Researcher: The binder covers a surface of helices and loops on PSF3, a protein of the GINS DNA replication complex from Eremothecium.

The target sequence is: MGYYDLDDILADSSKFACRFNYELPGLGYLEGNPGKPVGKHSKVELPLWLASVLATVTGEQEHVDEEALPFVEFLPPEMFSARVVNAIKADAPTLDVHSINGHFYALGTRWAALFSDAGLAGMLAGMVLERALEVQRHAASAAVEATAPTDATARMLQTLDEWERQLYRRAHAASRDAKLWAARR

The starting minibinder is: SRRRLLYNARELRRLLEPLERYAKDNPDDDDPVVDKLIEPLRTKLRILLEELKKLDDDDDDDDDR

What lies on that surface?

Modeller: A largely hydrophobic stretch runs from W49 past L27 and P25 to V57 and F71, with acidic D8 and D12 at one end. Two binder helices lie across it. All structures and outcomes here are computed, not measured.

Researcher: Take the swap P40L in the binder's second helix, where proline touches target V57.

Modeller: The predicted effect is positive, making this variant the current lead. Leucine contacts target V53, V57 and F71, probably filling that hydrophobic patch better while sparing the helix a proline.

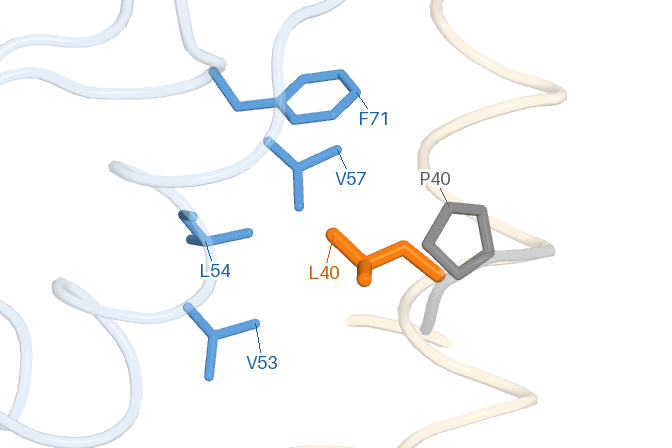
Binder swap P40L near target V53, V57 and F71, with the old side chain gray, the new one orange and target residues blue. Only one of the repeated predictions is pictured each time, with dashes for its possible hydrogen bonds; a bond that most other predictions lack is treated as absent in the text.

Researcher: What about L19K with L40M? L19, in the first helix, rests on target P25 and L27, and L40 on the patch you described.

Modeller: Predicted affinity falls sharply, and no reliable binding arrangement emerges. A charge against nonpolar residues is a plausible cause, but methionine may contribute.

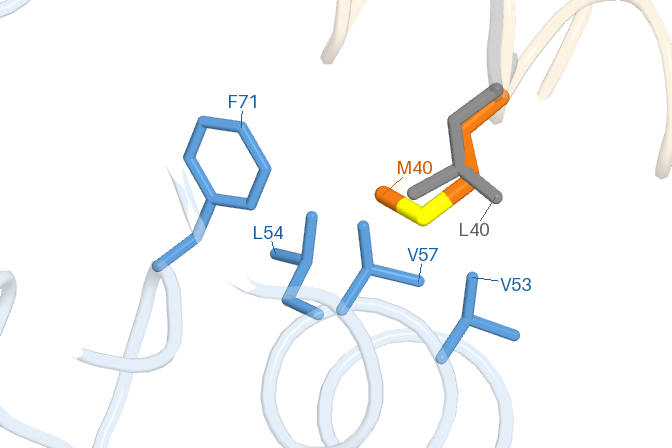
L40M beside target V53, L54, V57 and F71.

Researcher: And P18D with L37S? P18 meets target G26, while L37, in the second helix, meets L24 and F71.

Modeller: The pair is expected to hurt badly, leaving the binder's placement uncertain. Both swaps replace nonpolar contacts with polar groups, so either could be responsible.

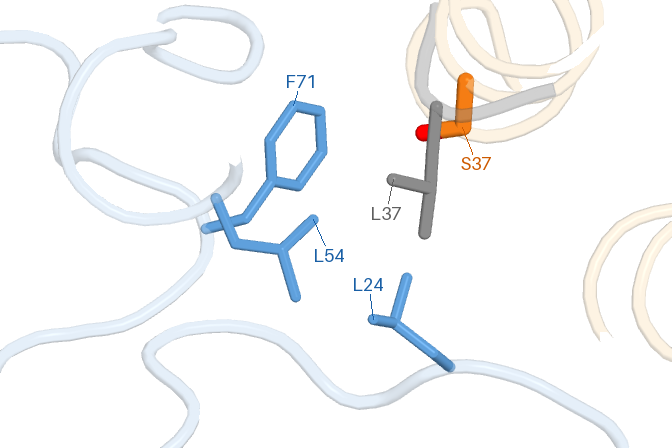
L37S, overlaid on the earlier pose, with target L24, L54 and F71.

Researcher: R3, near the binder's start, has no consistent partner in the current lead. How does R3F fare?

Modeller: It is predicted to be neutral. The ring only grazes target I9, probably burying too little surface to matter.

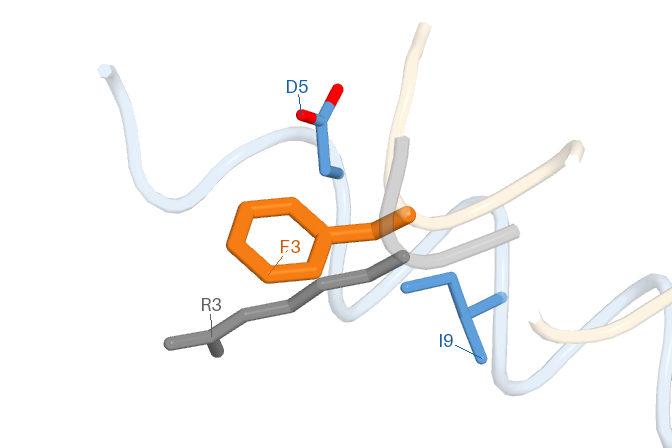
R3F near target D5 and I9.

Researcher: Suppose L37R alone replaces the leucine against target L24 and F71.

Modeller: That is predicted to be strongly deleterious, with no dependable docking. This hydrophobic spot probably cannot compensate for stripping water from a charged group.

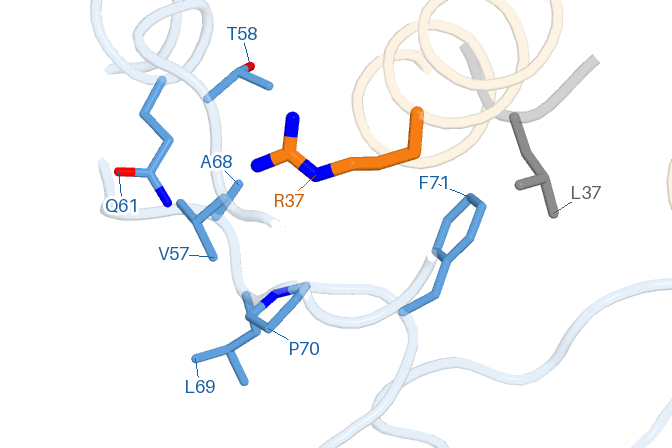
L37R amid target V57, T58, Q61 and F71.

Researcher: Consider L19F with K36V. L19 touches target P25 and L27, while K36 contacts T58 and F71 and hydrogen-bonds to the T58 backbone.

Modeller: The predicted effect is strongly negative, and the complex is poorly defined. Valine's side chain cannot make that bond, and phenylalanine may crowd its site, but their effects cannot be separated.

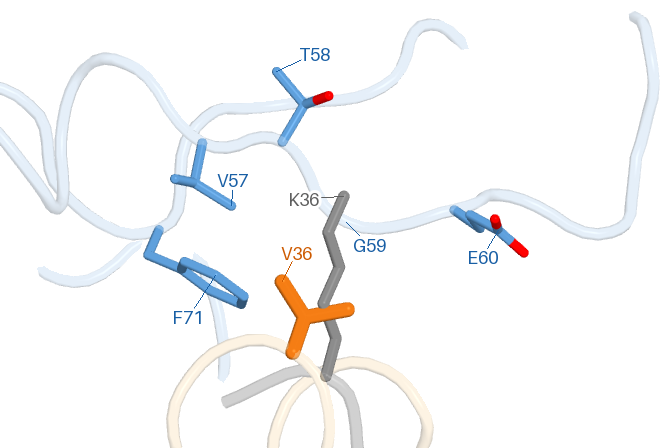
K36V by target T58, G59, E60 and F71.

Researcher: How about R3Q with L37Y, changing the unpartnered arginine and the leucine on target L24 and F71?

Modeller: Together they are predicted to be very harmful, yielding no trustworthy arrangement. I suspect tyrosine's bulk or hydroxyl, since position 3 contributes little contact, though neither swap is isolated.

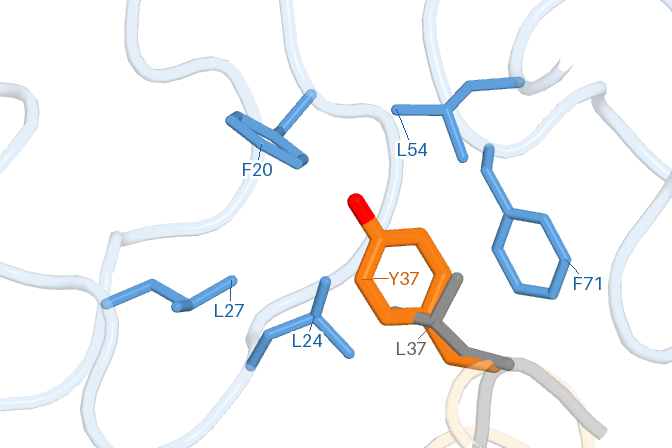
L37Y among target F20, L24, L27, L54 and F71.

Researcher: The binder's Y22 leans on target P25. What does Y22F do?

Modeller: Predicted affinity holds about level. Phenylalanine keeps that contact, suggesting the hydroxyl is dispensable.

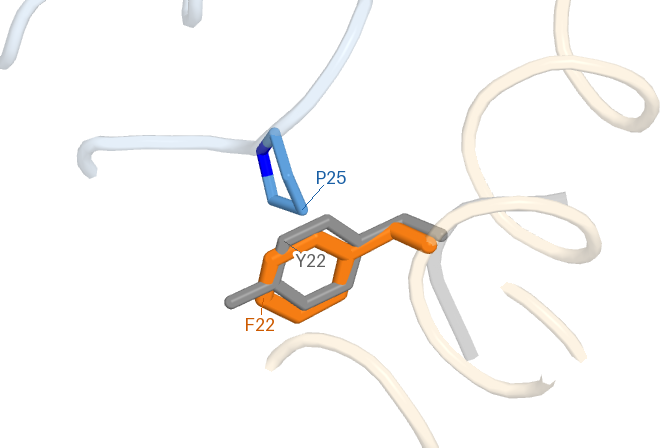
Binder Y22F against target P25.

Researcher: What of L15Q with L40Y? L15 touches target L27 and L50, and L40 touches V53, V57 and F71.

Modeller: Predicted affinity falls steeply, and the binder has no clear resting place. Glutamine brings polarity to a greasy site and tyrosine may be oversized; either could explain it.

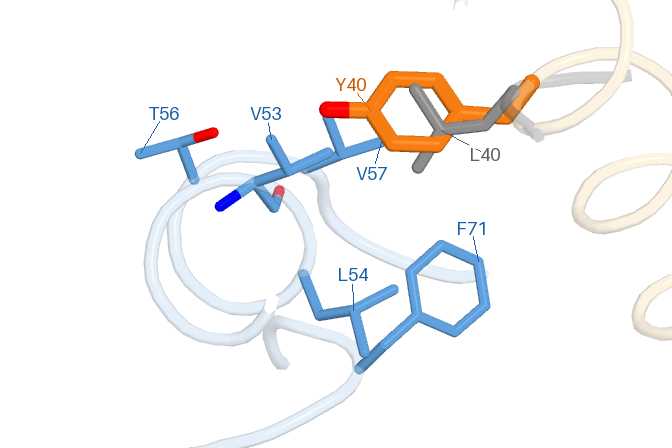
L40Y, overlaid on the earlier pose, with target V53, V57 and F71.

Researcher: Take Y7F with N8M in the first helix. Y7 touches target S13, and N8 lies against W49, hydrogen-bonding to it.

Modeller: The combination is predicted to be harmless, without a gain. Both contacts persist but the hydrogen bond goes, so it may be worth little, or be offset by nonpolar contact.

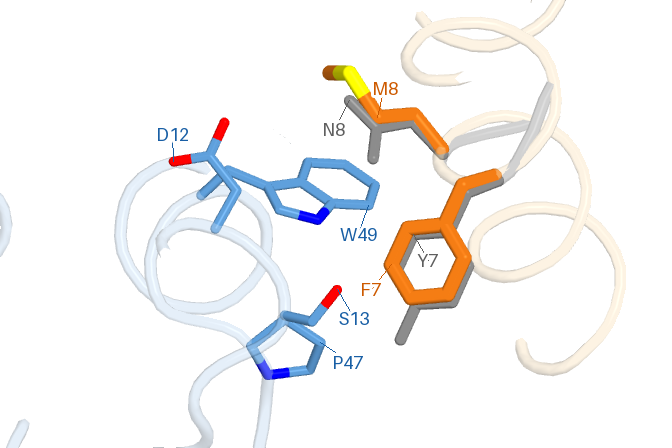
Y7F and N8M near target D12, S13, P47 and W49.

Researcher: Binder R4 touches target I9 and forms a salt bridge with D12. And with R4K?

Modeller: The predicted effect is negligible. Lysine pairs with target D8 and D12 but sits near the positive R110, so attraction and repulsion may roughly balance.

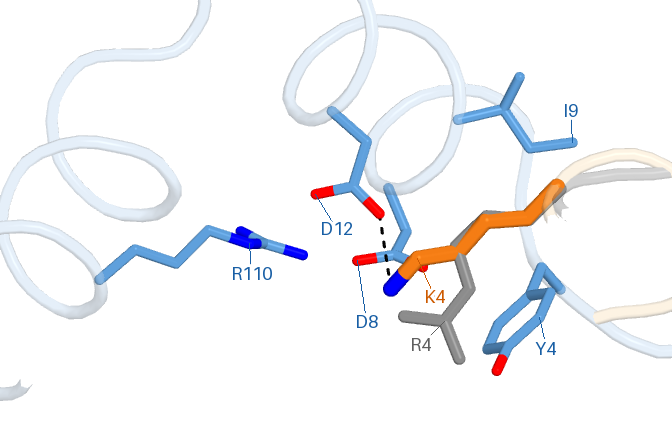
R4K with target D8, I9, D12 and R110.

Researcher: L12 of the binder rests against target W49. How does L12R compare?

Modeller: It is expected to hurt greatly, and no convincing complex forms in the prediction. Arginine can stack on tryptophan, but here its charge probably intrudes on hydrophobic packing.

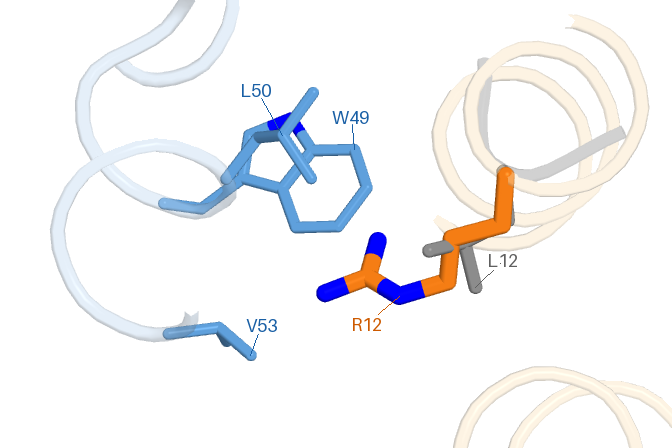
L12R, overlaid on the earlier pose, with target W49, L50 and V53.

Researcher: What if N8Y replaces the asparagine bonded to target W49?

Modeller: This variant is predicted to be neutral. Tyrosine touches W49 and hydrogen-bonds to target D12, while binder L15 loses contact with L27, perhaps an even trade.

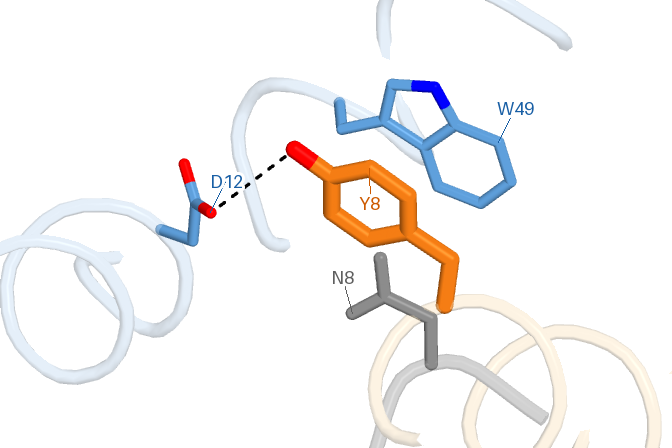
N8Y beside target D12 and W49.

Researcher: And R3H, at the arginine lacking a steady partner?

Modeller: Predicted affinity hardly moves. Histidine reaches target M1, but a contact with the chain's tip probably offers little.

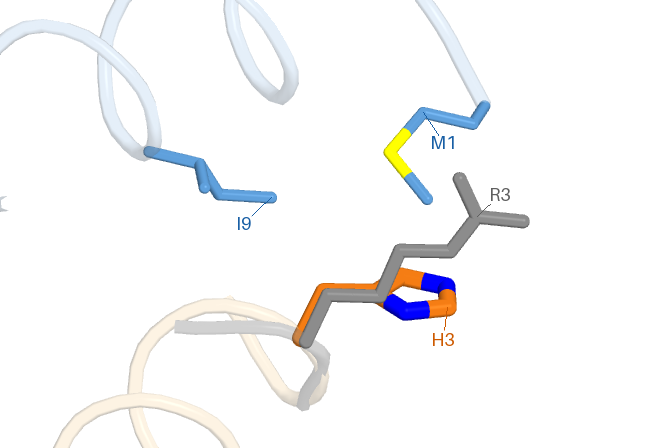
R3H near target M1 and I9.

Researcher: Consider K36R with K44N in the second helix. K36 bonds to the target's T58 backbone and touches F71, while K44 touches V53.

Modeller: The pair is predicted to be beneficial and becomes the current lead. Arginine keeps the bond and the F71 contact and adds target G59 and E60; asparagine stays on V53. Elsewhere, binder L48 gains contact with W49, while E11's contact and N8's hydrogen bond there disappear. A better fit along the loop could explain the gain, but neither swap can be credited alone.

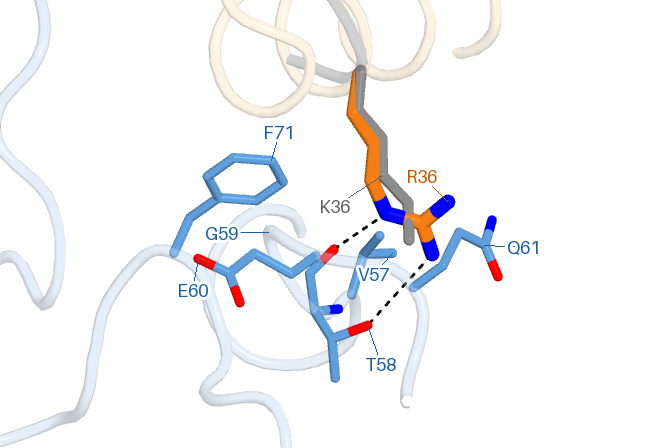
K36R alongside target T58, G59, E60 and F71.

Researcher: Binder R14 has a backbone hydrogen bond with target Y29. What happens with R14M?

Modeller: The swap is predicted to be neutral. The bond survives, presumably because it does not need the arginine side chain.

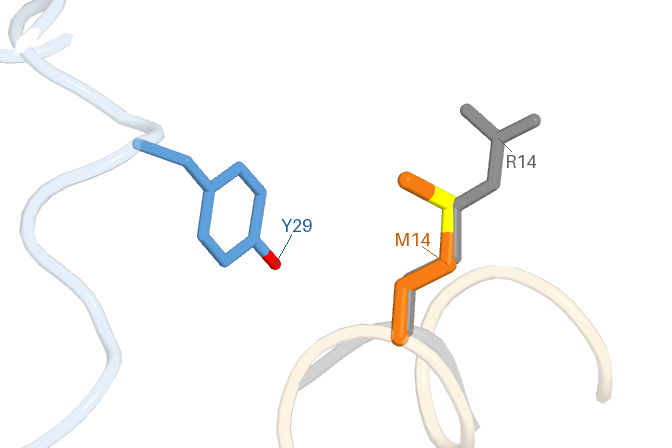
R14M next to target Y29.

Researcher: E11 of the binder only brushes target P47 and L50. How about E11M?

Modeller: Predicted affinity stays much the same. Methionine settles against P47, W49 and L50, and binder N8 regains its bond to W49 as L48 loses touch with it. The contacts do not explain why the extra packing brings no gain.

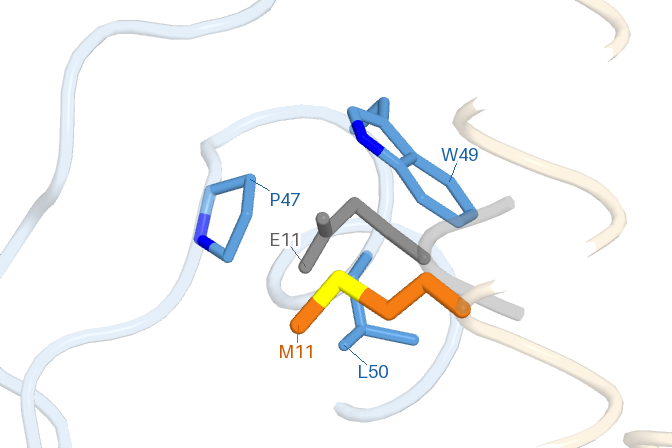
E11M with target P47, W49 and L50.

Researcher: And N8R, where the current lead's asparagine simply touches target W49?

Modeller: Predicted affinity rises, and the swap is kept. Arginine stays against W49 and forms a salt bridge with target D12, while binder E11 regains contact with W49 and L48 loses it. Charge pairing is the likely benefit, since uncharged methionine and tyrosine bring no predicted gain here, albeit on an earlier lead.

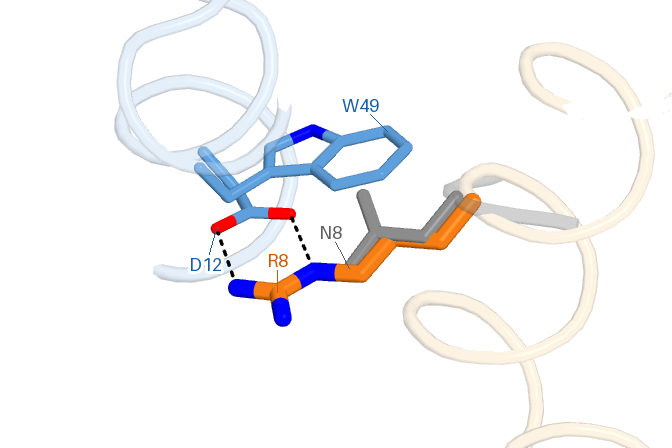
N8R beside target D12 and W49.

Researcher: Which design is best overall?

Modeller: That last variant, carrying N8R, K36R, P40L and K44N. Its predicted binding is far better than the starting design's, and its interface is modelled with confidence.

Its sequence is: SRRRLLYRARELRRLLEPLERYAKDNPDDDDPVVDRLIELLRTNLRILLEELKKLDDDDDDDDDR

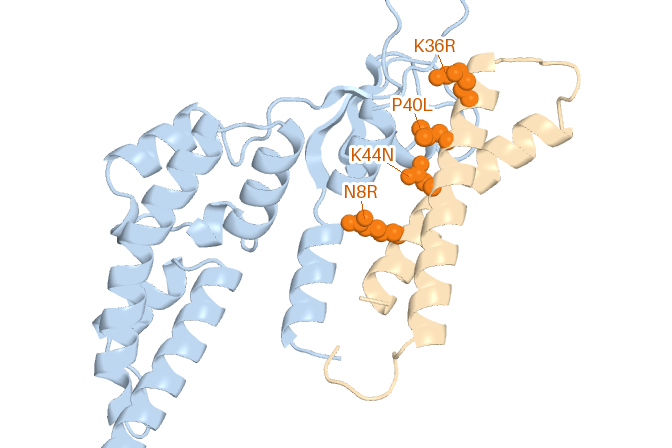
The final complex, with the target pale blue, the binder pale orange and side chains that differ from the start as orange spheres.

Researcher: So what does this target want from a binder?

Modeller: The predictions favor a band of leucines: binder L12 on target W49, L15 on L27 and L50, L19 on P25 and L27, L37 on L24 and F71, and L40 on V53, V57 and F71. At the edges, they favor arginine at binder position 8, pairing with target D12, and arginine at 36, bonding to the backbone of T58 and G59, though its support comes only together with N44. Binder positions 3, 4, 7, 11, 14 and 22 tolerate the swaps tried. They argue against putting charge into the leucine band, most clearly at 12 and 37, and against proline at 40. Polar or aromatic replacements in that band also look risky, although that evidence comes only from paired swaps.